# Tuning an antibody against a Flavobacteriales ubiquitin-like protein

The target is a ubiquitin-like domain-containing protein from Flavobacteriales.

Target sequence: MATLNLINSTTGEEYEVPGIEFAEVTPKDILGSEDLGLPAPPAGQKWNLLRGSQVVDENTTLEKLGFQDGDKAQIMAKVQGA

Starting antibody Fv, numbered sequentially along each chain: VH: DVQLQESGPSLVKPSQTLSLTCSVTGDSITSDDYSWIRKFPGNRLEYMGYVSDRGSTYYNPSLKSRISITRDTSKNQYYLDLNSVTTEDTATYYCANSDKGYWGQGTLVTVSA VL: DIVLTQSPATLSVTPGNSVSLSCRASQSVYILLHWYQQKSHESPRLLIKYATQLQSGIPSRFSGSGSGTDFTLSINSVETEDFGMYFCQQGNSLPATFGGGTKLEIK

The two are predicted to dock like this:
């Protein structure tokens, strides 16, 4: 069980997400969670997770993406289908 | 391997509805977003709209209420309808999964009297 | 709509030389800028996503740089198969938009 710290790249707002099994959880699972208090992205957009400066695959587990306990990661809204 | 293929008429008369089908193999259309993009003569590309993994749609405002994108998940197909076409709608039409970079081969549709 | 301006419109190069293609956005698109190649009678081929992320199967002679409004696609040691059209696309604002393209041709 590990913690990931999210930073909204537009607002600078931070969200702590504890209790994650990095071997089983994907960015899609995290960013789709209702419990984070993330604002809804604008219509036609969805949140994406960055590792450093790179947008990561939303369907690969956090462990396979190389995330470690306590990491900070940015989130960014992008246009769906683009 | 994900493959996309457009099908439909290559010639449509003005004022008619242009209807195209995208057939997707190698992935479910409910697992990703799928879009329609067209390329006009002179190499100008226009993003037309998408249907999301959950079935919601977006349409480019430049197409106003003329565009409709629908899908049939049992056939793994999604569709483009463009109403009231004019000769300015002559273009090569592509279906695409932009997130993964997969595009169909494109189908030229000519609008001519 | 966000306008993407590509320059030059045509770029003539001798194989083996290196080139840079420019894409400028009318407002910030952050890193949400992608590069495509399209050869005659082919579908667009995704080269680079998110300004810098080289796609699987794309030769390492391709690279991307930039953020905000000013973006560059670089090709080190151009090969004969690289000739064709290059388009940038932004995914920051609806509708997604494309640049007008740069034609890379043999000198």
């Amino acid at each position: 069980m590990a913690t990931l710290n999210l930073i909204n790249s537009t607002t600078g707002e931070e969200y702590e997400v504890p209790g994650i099994e990095f071997a089983e959880v994907t960015p899609k699972d995290i960013l789709g969670s209702e419990d984070l208090g993330l604002p809804a992205p604008p219509a036609g957009q969805k949140w994406n997770l960055l590792r450093g400066s790179q947008v990561v695959d939303e369907n690969t587990t956090l462990e396979k993406l190389g995330f470690q306990d306590g990491d900070k990661a940015q989130i960014m809204a992008k246009v769906q289908g683009a | 391997d994900v493959q996309l293929q457009e099908s439909g008429p290559s010639l449509v008369k003005p004022s008619q509805t242009l209807s195209l089908t995208c057939s997707v193999t190698g992935d479910s259309i409910t697992s990703d977003d799928y879009s329609w993009i067209r390329k006009f003569p002179g190499n100008r590309l226009e993003y037309m709209g998408y249907v999301s993994d959950r079935g919601s749609t977006y349409y480019n405002p430049s197409l106003k209420s003329r565009i409709s994108i629908t899908r049939d998940t049992s056939k793994n197909q999604y569709y483009l309808d463009l109403n009231s076409v004019t000769t300015e709608d002559t273009a090569t039409y592509y279906c695409a999964n932009s997130d993964k970079g997969y595009w169909g081969q494109g189908t030229l549709v000519t609008v001519s009297a | 709509d966000i306008v993407l301006t590509q320059s030059p419109a045509t770029l003539s190069v001798t194989p083996g030389n290196s080139v840079s293609l420019s894409c400028r956005a009318s407002q910030s698109v952050y890193i949400l800028l992608h590069w495509y190649q399209q050869k005659s009678h082919e579908s667009p081929r995704l080269l680079i996503k998110y300004a810098t992320q080289l796609q699987s199967g794309i030769p390492s002679r391709f690279s991307g740089s930039g953020s905000g409004t000013d973006f560059t696609l670089s090709i080190n040691s151009v090969e004969t198969e690289d000739f064709g059209m290059y388009f940038c696309q932004q995914g920051n604002s609806l509708p997604a938009t494309f640049g007008g393209g740069t034609k890379l041709e043999i000198k």

The structures and effects described here come from a structural model and are likely, but unverified, predictions.

## The heavy-chain loops and their light-chain neighbours

What happens when heavy-chain D33S joins light-chain Y30L? Asp33 forms a salt bridge with target Lys46 and a hydrogen bond to the target's Gly81 backbone, while Tyr30 only grazes target Met76.

Prediction: The mutant is more likely to bind, by the model, and becomes the incumbent. Ser33 hydrogen-bonds to target Gln80, and Leu30 settles against Met76. Leucine suits a greasy methionine, but either substitution could be responsible.

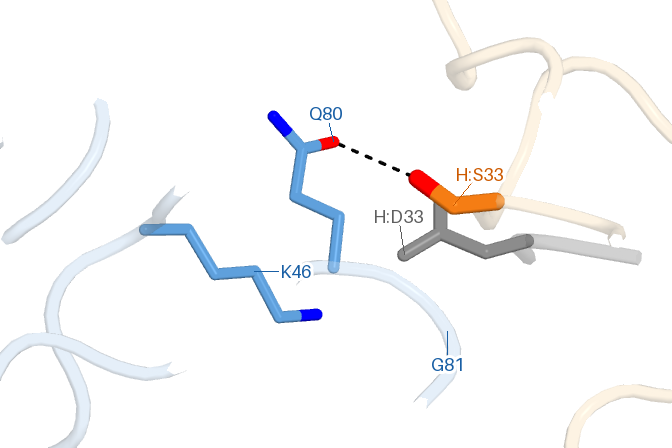
Heavy-chain D33S near target Lys46, Gln80 and Gly81, with the old side chain gray, the new one orange and target residues blue. Throughout, dashed lines are the polar contacts of just the one model drawn; the text counts only contacts that most of the models share.

How about heavy-chain S33D with light-chain V29I? Ser33 bonds to target Gln80, and Val29 has no steady target contact.

Prediction: Affinity is expected to fall. Asp33 regains target Lys46 and Gly81 but gives up Gln80, and Ile29 stays out of contact. A restored salt bridge is evidently no guarantee.

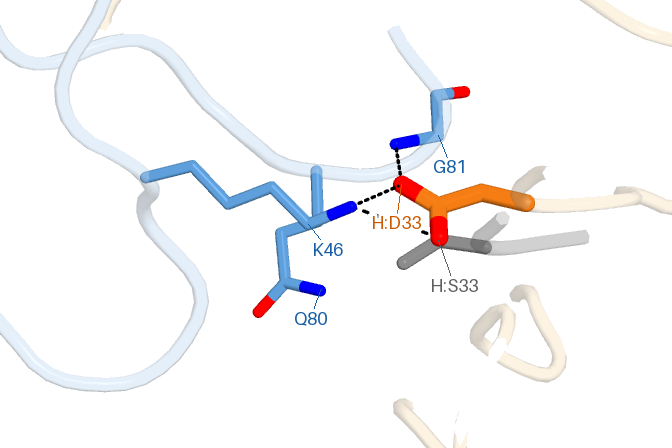
Heavy-chain S33D near target Lys46, Gln80 and Gly81.

What does heavy-chain K100P do? Lys100 pairs with target Glu58 but also sits near the like-charged target Lys46.

Prediction: Binding becomes less likely in the model. Proline only brushes target Ala82, and heavy-chain Asp99 loses its salt bridge to target Lys78. The lost charge pairs probably outweigh the relieved repulsion.

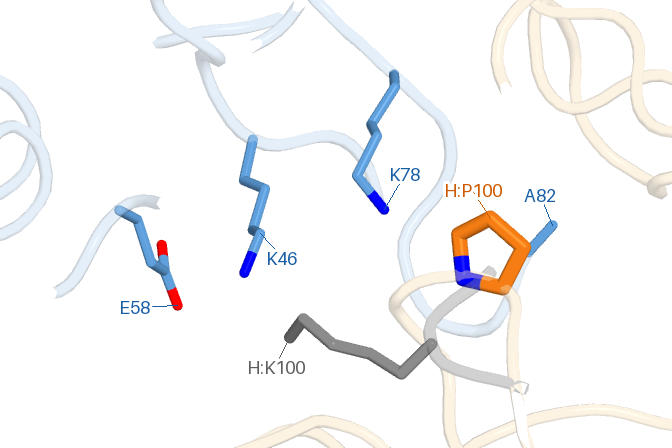
Heavy-chain K100P with target Lys46, Glu58, Lys78 and Ala82.

And heavy-chain S98G together with light-chain L32F? Ser98 hydrogen-bonds to the target's Gly81 backbone, and Leu32 lies against target Met76 and Lys78.

Prediction: Modelled affinity is lower. Phe32 keeps leucine's partners, but Gly98 loses the bond, and light-chain Asn92 lets go of target Gln45. Either substitution could be at fault.

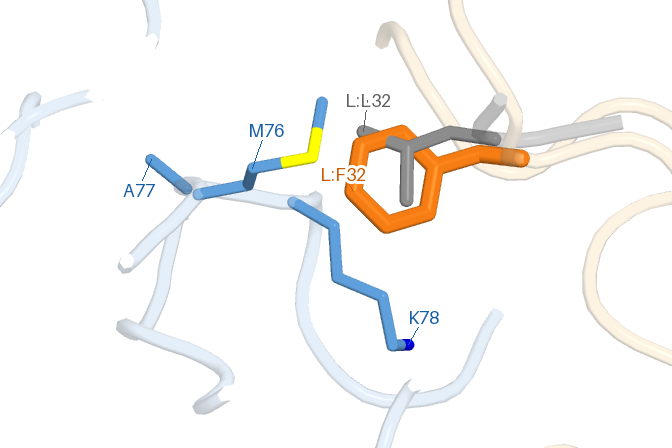
Light-chain L32F beside target Met76, Ala77 and Lys78.

What if heavy-chain S33L and D99G arrive together? Ser33 holds target Gln80, while Asp99 pairs with target Lys78 and bonds to the target's Ala82 backbone.

Prediction: The model finds this mutant far less likely to bind and cannot place it reliably. Both substitutions remove polar groups that were in use, a plausible cause.

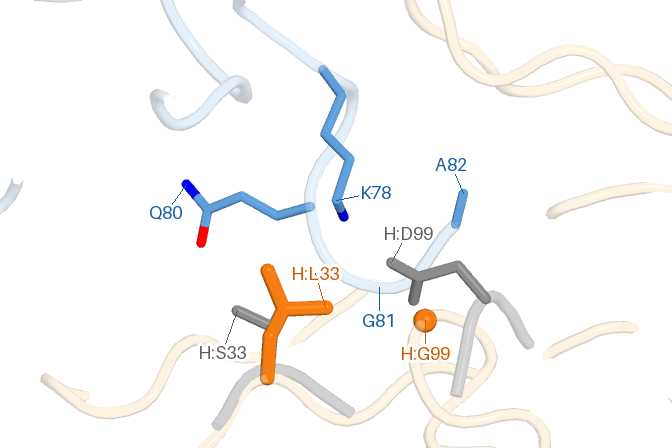
Heavy-chain S33L and D99G, laid onto the incumbent's pose, near target Lys78, Gln80, Gly81 and Ala82.

Does heavy-chain S52A make a difference? Ser52 makes only glancing contact with target Gln80.

Prediction: Computed affinity drops. Alanine touches Gln80 just as lightly, so the contacts do not explain the result.

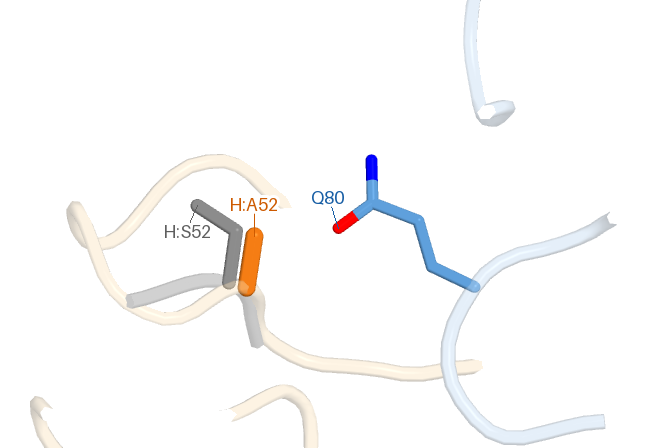
Heavy-chain S52A near target Gln80.

What follows from light-chain I31T? Ile31 rests on target Met76.

Prediction: Binding is far less likely, by the model, and no dependable arrangement emerges. Threonine is smaller and more polar, which suggests this spot needs a hydrophobic side chain.

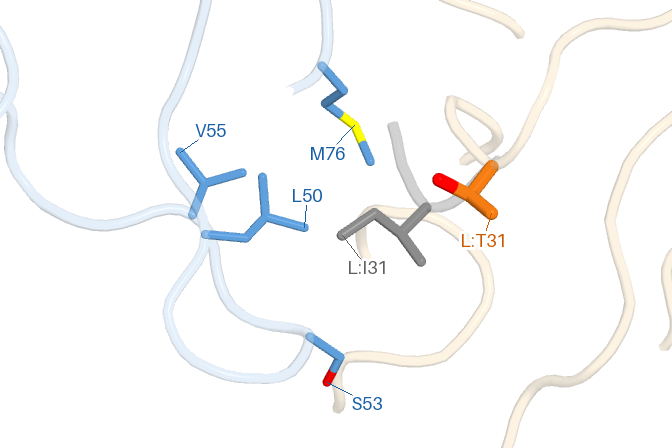
Light-chain I31T among target Leu50, Ser53, Val55 and Met76.

## Around the target's C-terminal tail

How does heavy-chain S33M fare with light-chain Q89Y? Ser33 bonds to target Gln80, and Gln89 just reaches target Ala82.

Prediction: Expected affinity falls sharply, and the complex has no trustworthy pose. Either larger side chain might crowd the tail.

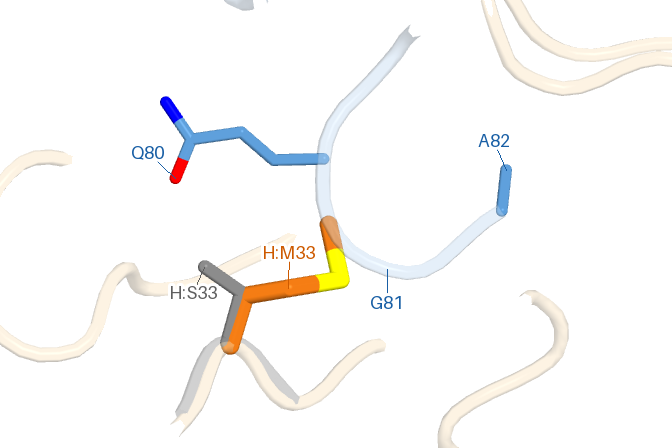
Heavy-chain S33M, laid onto the incumbent's pose, near target Gln80, Gly81 and Ala82.

What about light-chain L94M? Leu94 touches target Gly44 and Val79.

Prediction: Modelled affinity rises, making this the incumbent. Met94 keeps Val79, heavy-chain Tyr47 now touches it too, and heavy-chain Ser35 bonds to the target's Gly81 backbone. Flexible, unbranched methionine may let the tail seat better between the chains.

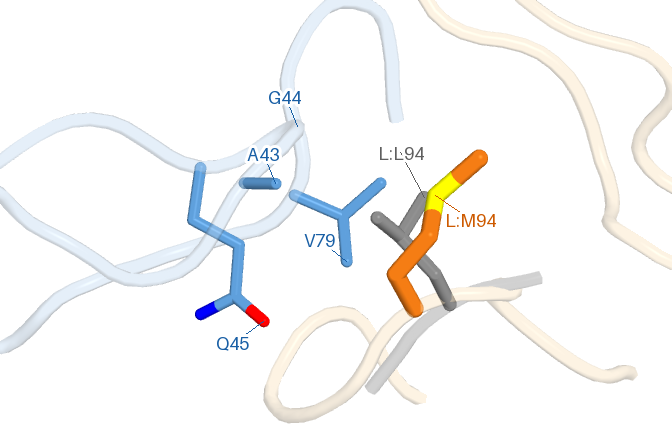
Light-chain L94M with target Ala43, Gly44, Gln45 and Val79.

What is the effect of heavy-chain S98H? Ser98 shares a backbone-to-backbone hydrogen bond with target Gly81.

Prediction: The mutant is much less likely to bind, according to the model. Histidine bonds to Gly81 and touches target Ala82, but heavy-chain Ser35 and Asp99 lose their packing against those residues. The ring probably takes up too much room.

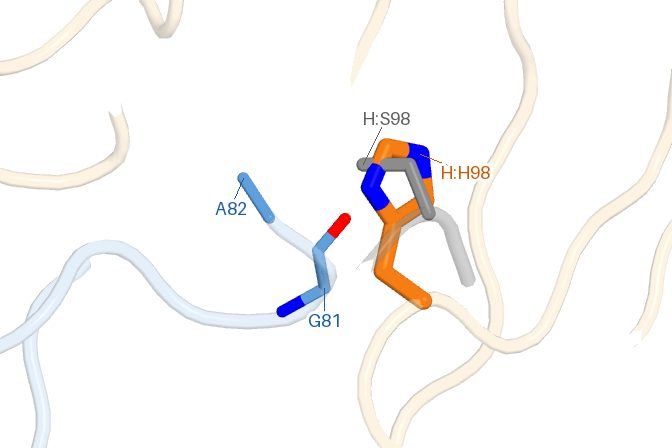
Heavy-chain S98H beside target Gly81 and Ala82.

What does heavy-chain S33L do alone? Ser33 still bonds to target Gln80.

Prediction: Computed affinity is far lower, with no reliable pose. Leucine is therefore enough to do the damage without D99G, probably because it puts a bulky hydrocarbon beside a polar amide.

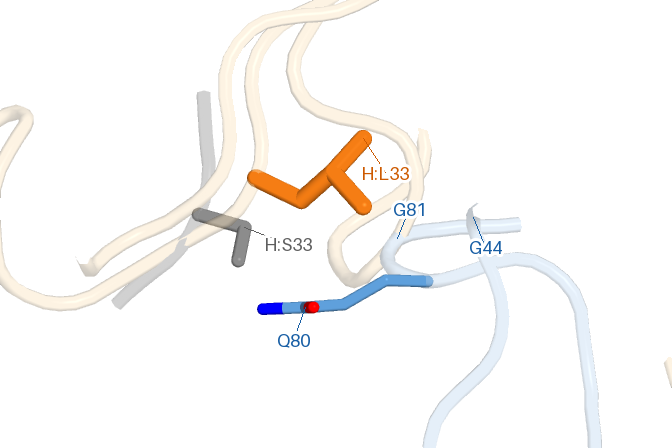
Heavy-chain S33L near target Gly44, Gln80 and Gly81.

How does light-chain H34M play out? His34 hydrogen-bonds to the target's Ala82 backbone.

Prediction: The model rates binding more likely, and the mutant takes over as incumbent. Met34 hardly reaches Ala82, while heavy-chain Asp99 gains packing against target Lys78. Replacing the rigid ring may help neighbours settle, though the contacts explain little.

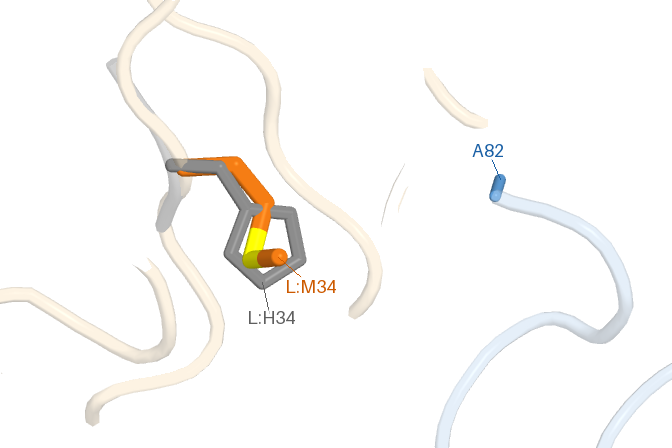
Light-chain H34M near target Ala82.

## From the target's Gly44 loop to Met76 and the tail

What comes of light-chain N92L? Asn92 bonds to target Gln45 through its own backbone.

Prediction: Affinity is predicted to be much lower. That bond survives, but light-chain Ile31 shifts from target Met76 to Leu50 and Ser53, and light-chain Gln53 loses its bond to target Val55. Asparagine may help keep the neighbouring loops in position.

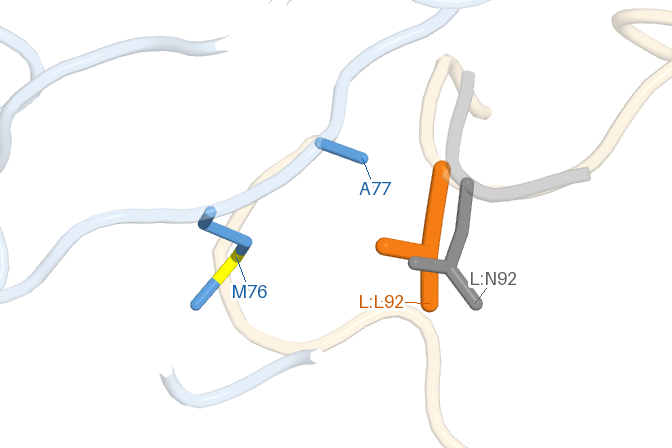
Light-chain N92L near target Met76 and Ala77.

What if heavy-chain S33D is paired with heavy-chain Y58E? Ser33 bonds to target Gln80, and Tyr58 covers target Ala43 and Gly44.

Prediction: Predicted affinity is higher, and both substitutions enter the incumbent. Glu58 keeps tyrosine's partners, and Asp33 now holds target Lys46 and Gln80 together, which it did not do earlier. Extra negative charge may suit this lysine-bearing surface, but neither substitution is isolated.

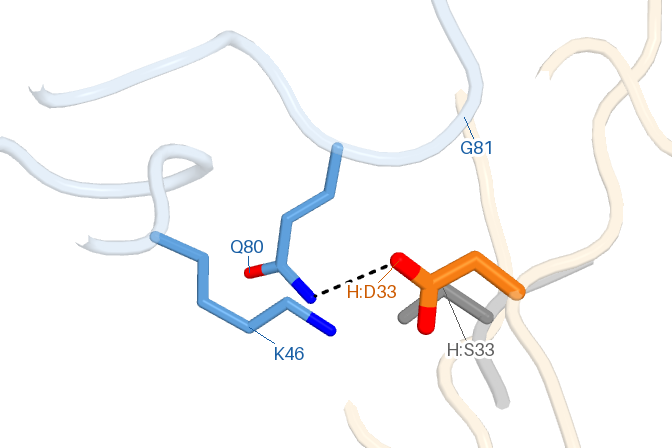
Heavy-chain S33D with target Lys46, Gln80 and Gly81.

What about heavy-chain S98G by itself? Ser98 bonds to the target's Gly81 backbone and touches target Ala82.

Prediction: Modelled affinity is essentially unchanged, so the incumbent stays. Glycine only skims both residues, suggesting that smallness matters more here than the hydroxyl. This casts suspicion on light-chain L32F in the earlier pair, although the background has since changed.

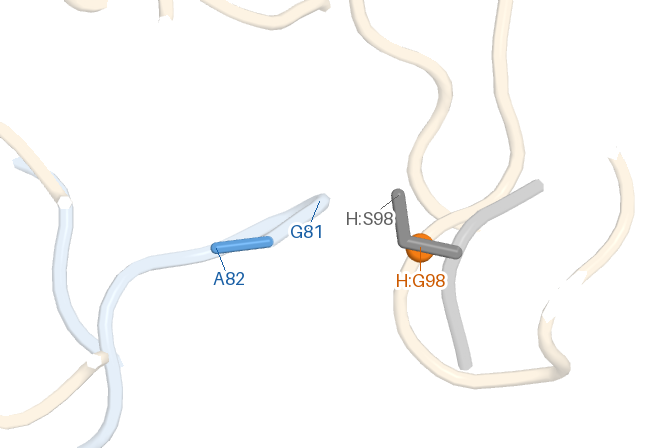
Heavy-chain S98G beside target Gly81 and Ala82.

What happens with heavy-chain E58Y plus light-chain M94L? Glu58 lies over target Ala43 and Gly44, while Met94 touches target Val79 and bonds through its backbone to target Gln45.

Prediction: Binding looks far less likely to the model. Tyr58 makes no steady contact, Leu94 touches Gly44 and Val79 without the Gln45 bond, and light-chain Ala96 loses Val79. Tyrosine and leucine may compete for space near Gly44.

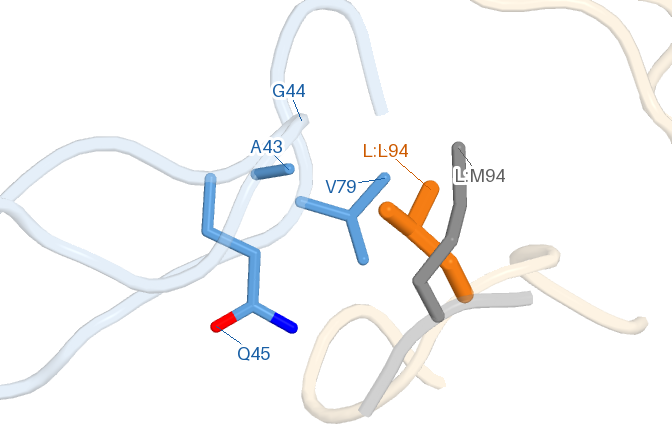
Light-chain M94L with target Ala43, Gly44, Gln45 and Val79.

And heavy-chain E58Y with light-chain L30Y? Glu58 meets target Ala43 and Gly44, and Leu30 leans on target Met76.

Prediction: Computed affinity declines. Both tyrosines keep those contacts, but light-chain Met94 loses its bond to target Gln45. That bond disappears in both E58Y mutants, hinting that glutamate helps preserve it.

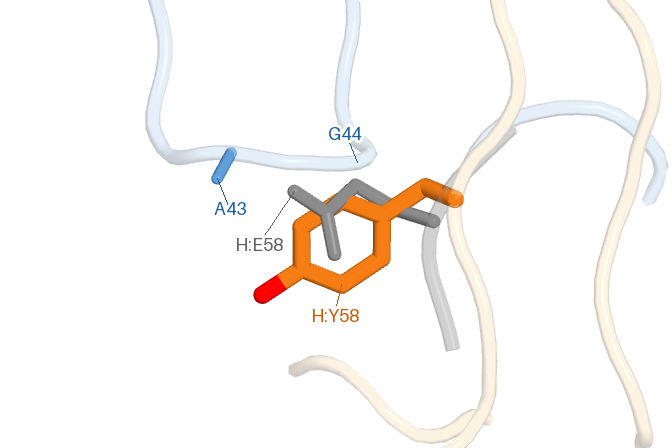
Heavy-chain E58Y beside target Ala43 and Gly44.

What does heavy-chain Y50H change? Tyr50 rests against target Gly44 and Gln80, hydrogen-bonding to the latter.

Prediction: The model finds binding about equally likely, and the incumbent remains. His50 keeps those contacts and adds a bond to the Gln80 backbone. Either polar ring seems able to do the job.

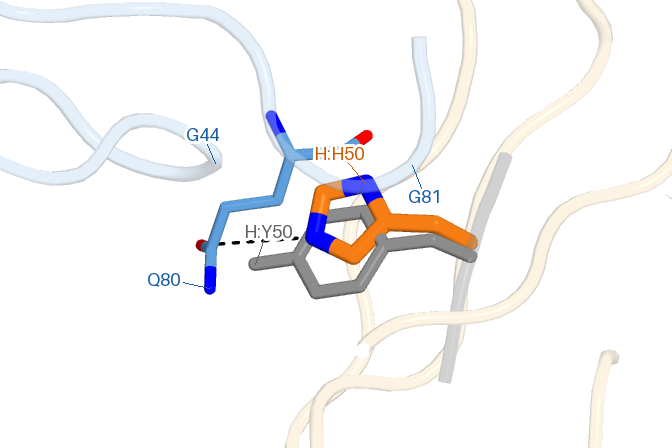
Heavy-chain Y50H with target Gly44, Gln80 and Gly81.

## What this target wants

The best design carries heavy-chain Y58E and light-chain Y30L, H34M and L94M, with heavy-chain position 33 back at aspartate. Its predicted affinity is far higher than the starting antibody's, and its interface is modelled with confidence.

Final sequence: VH: DVQLQESGPSLVKPSQTLSLTCSVTGDSITSDDYSWIRKFPGNRLEYMGYVSDRGSTEYNPSLKSRISITRDTSKNQYYLDLNSVTTEDTATYYCANSDKGYWGQGTLVTVSA VL: DIVLTQSPATLSVTPGNSVSLSCRASQSVLILLMWYQQKSHESPRLLIKYATQLQSGIPSRFSGSGSGTDFTLSINSVETEDFGMYFCQQGNSMPATFGGGTKLEIK

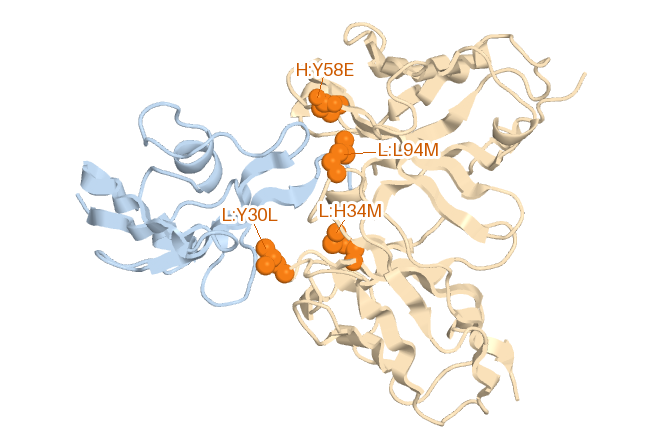
The final complex, with the target pale blue, the antibody pale orange and side chains that differ from the start as orange spheres.

The predictions favor a close fit around the target's tail, Val79 to Ala82. On the heavy chain, that means a short polar residue at 33, serine or glycine at 98 and a polar ring at 50. On the light chain, methionine is preferred at 34 and 94.

Around the tail, the predictions favor complementary charge: heavy-chain Asp33, Asp53 and Asp99 meet target Lys46, Lys28 and Lys78 respectively, and heavy-chain Lys100 is worth keeping. Heavy-chain Glu58 looks preferable to tyrosine, though it is only tested alongside other substitutions. Target Met76 is best met by aliphatic side chains at light-chain 30 to 32, with the clearest evidence for Ile31.

The model argues against bulk at heavy-chain 33 or 98, proline at heavy-chain 100 and threonine at light-chain 31. It also favors leaving heavy-chain Ser52 and light-chain Asn92 alone, even though their side chains appear to do little against the target.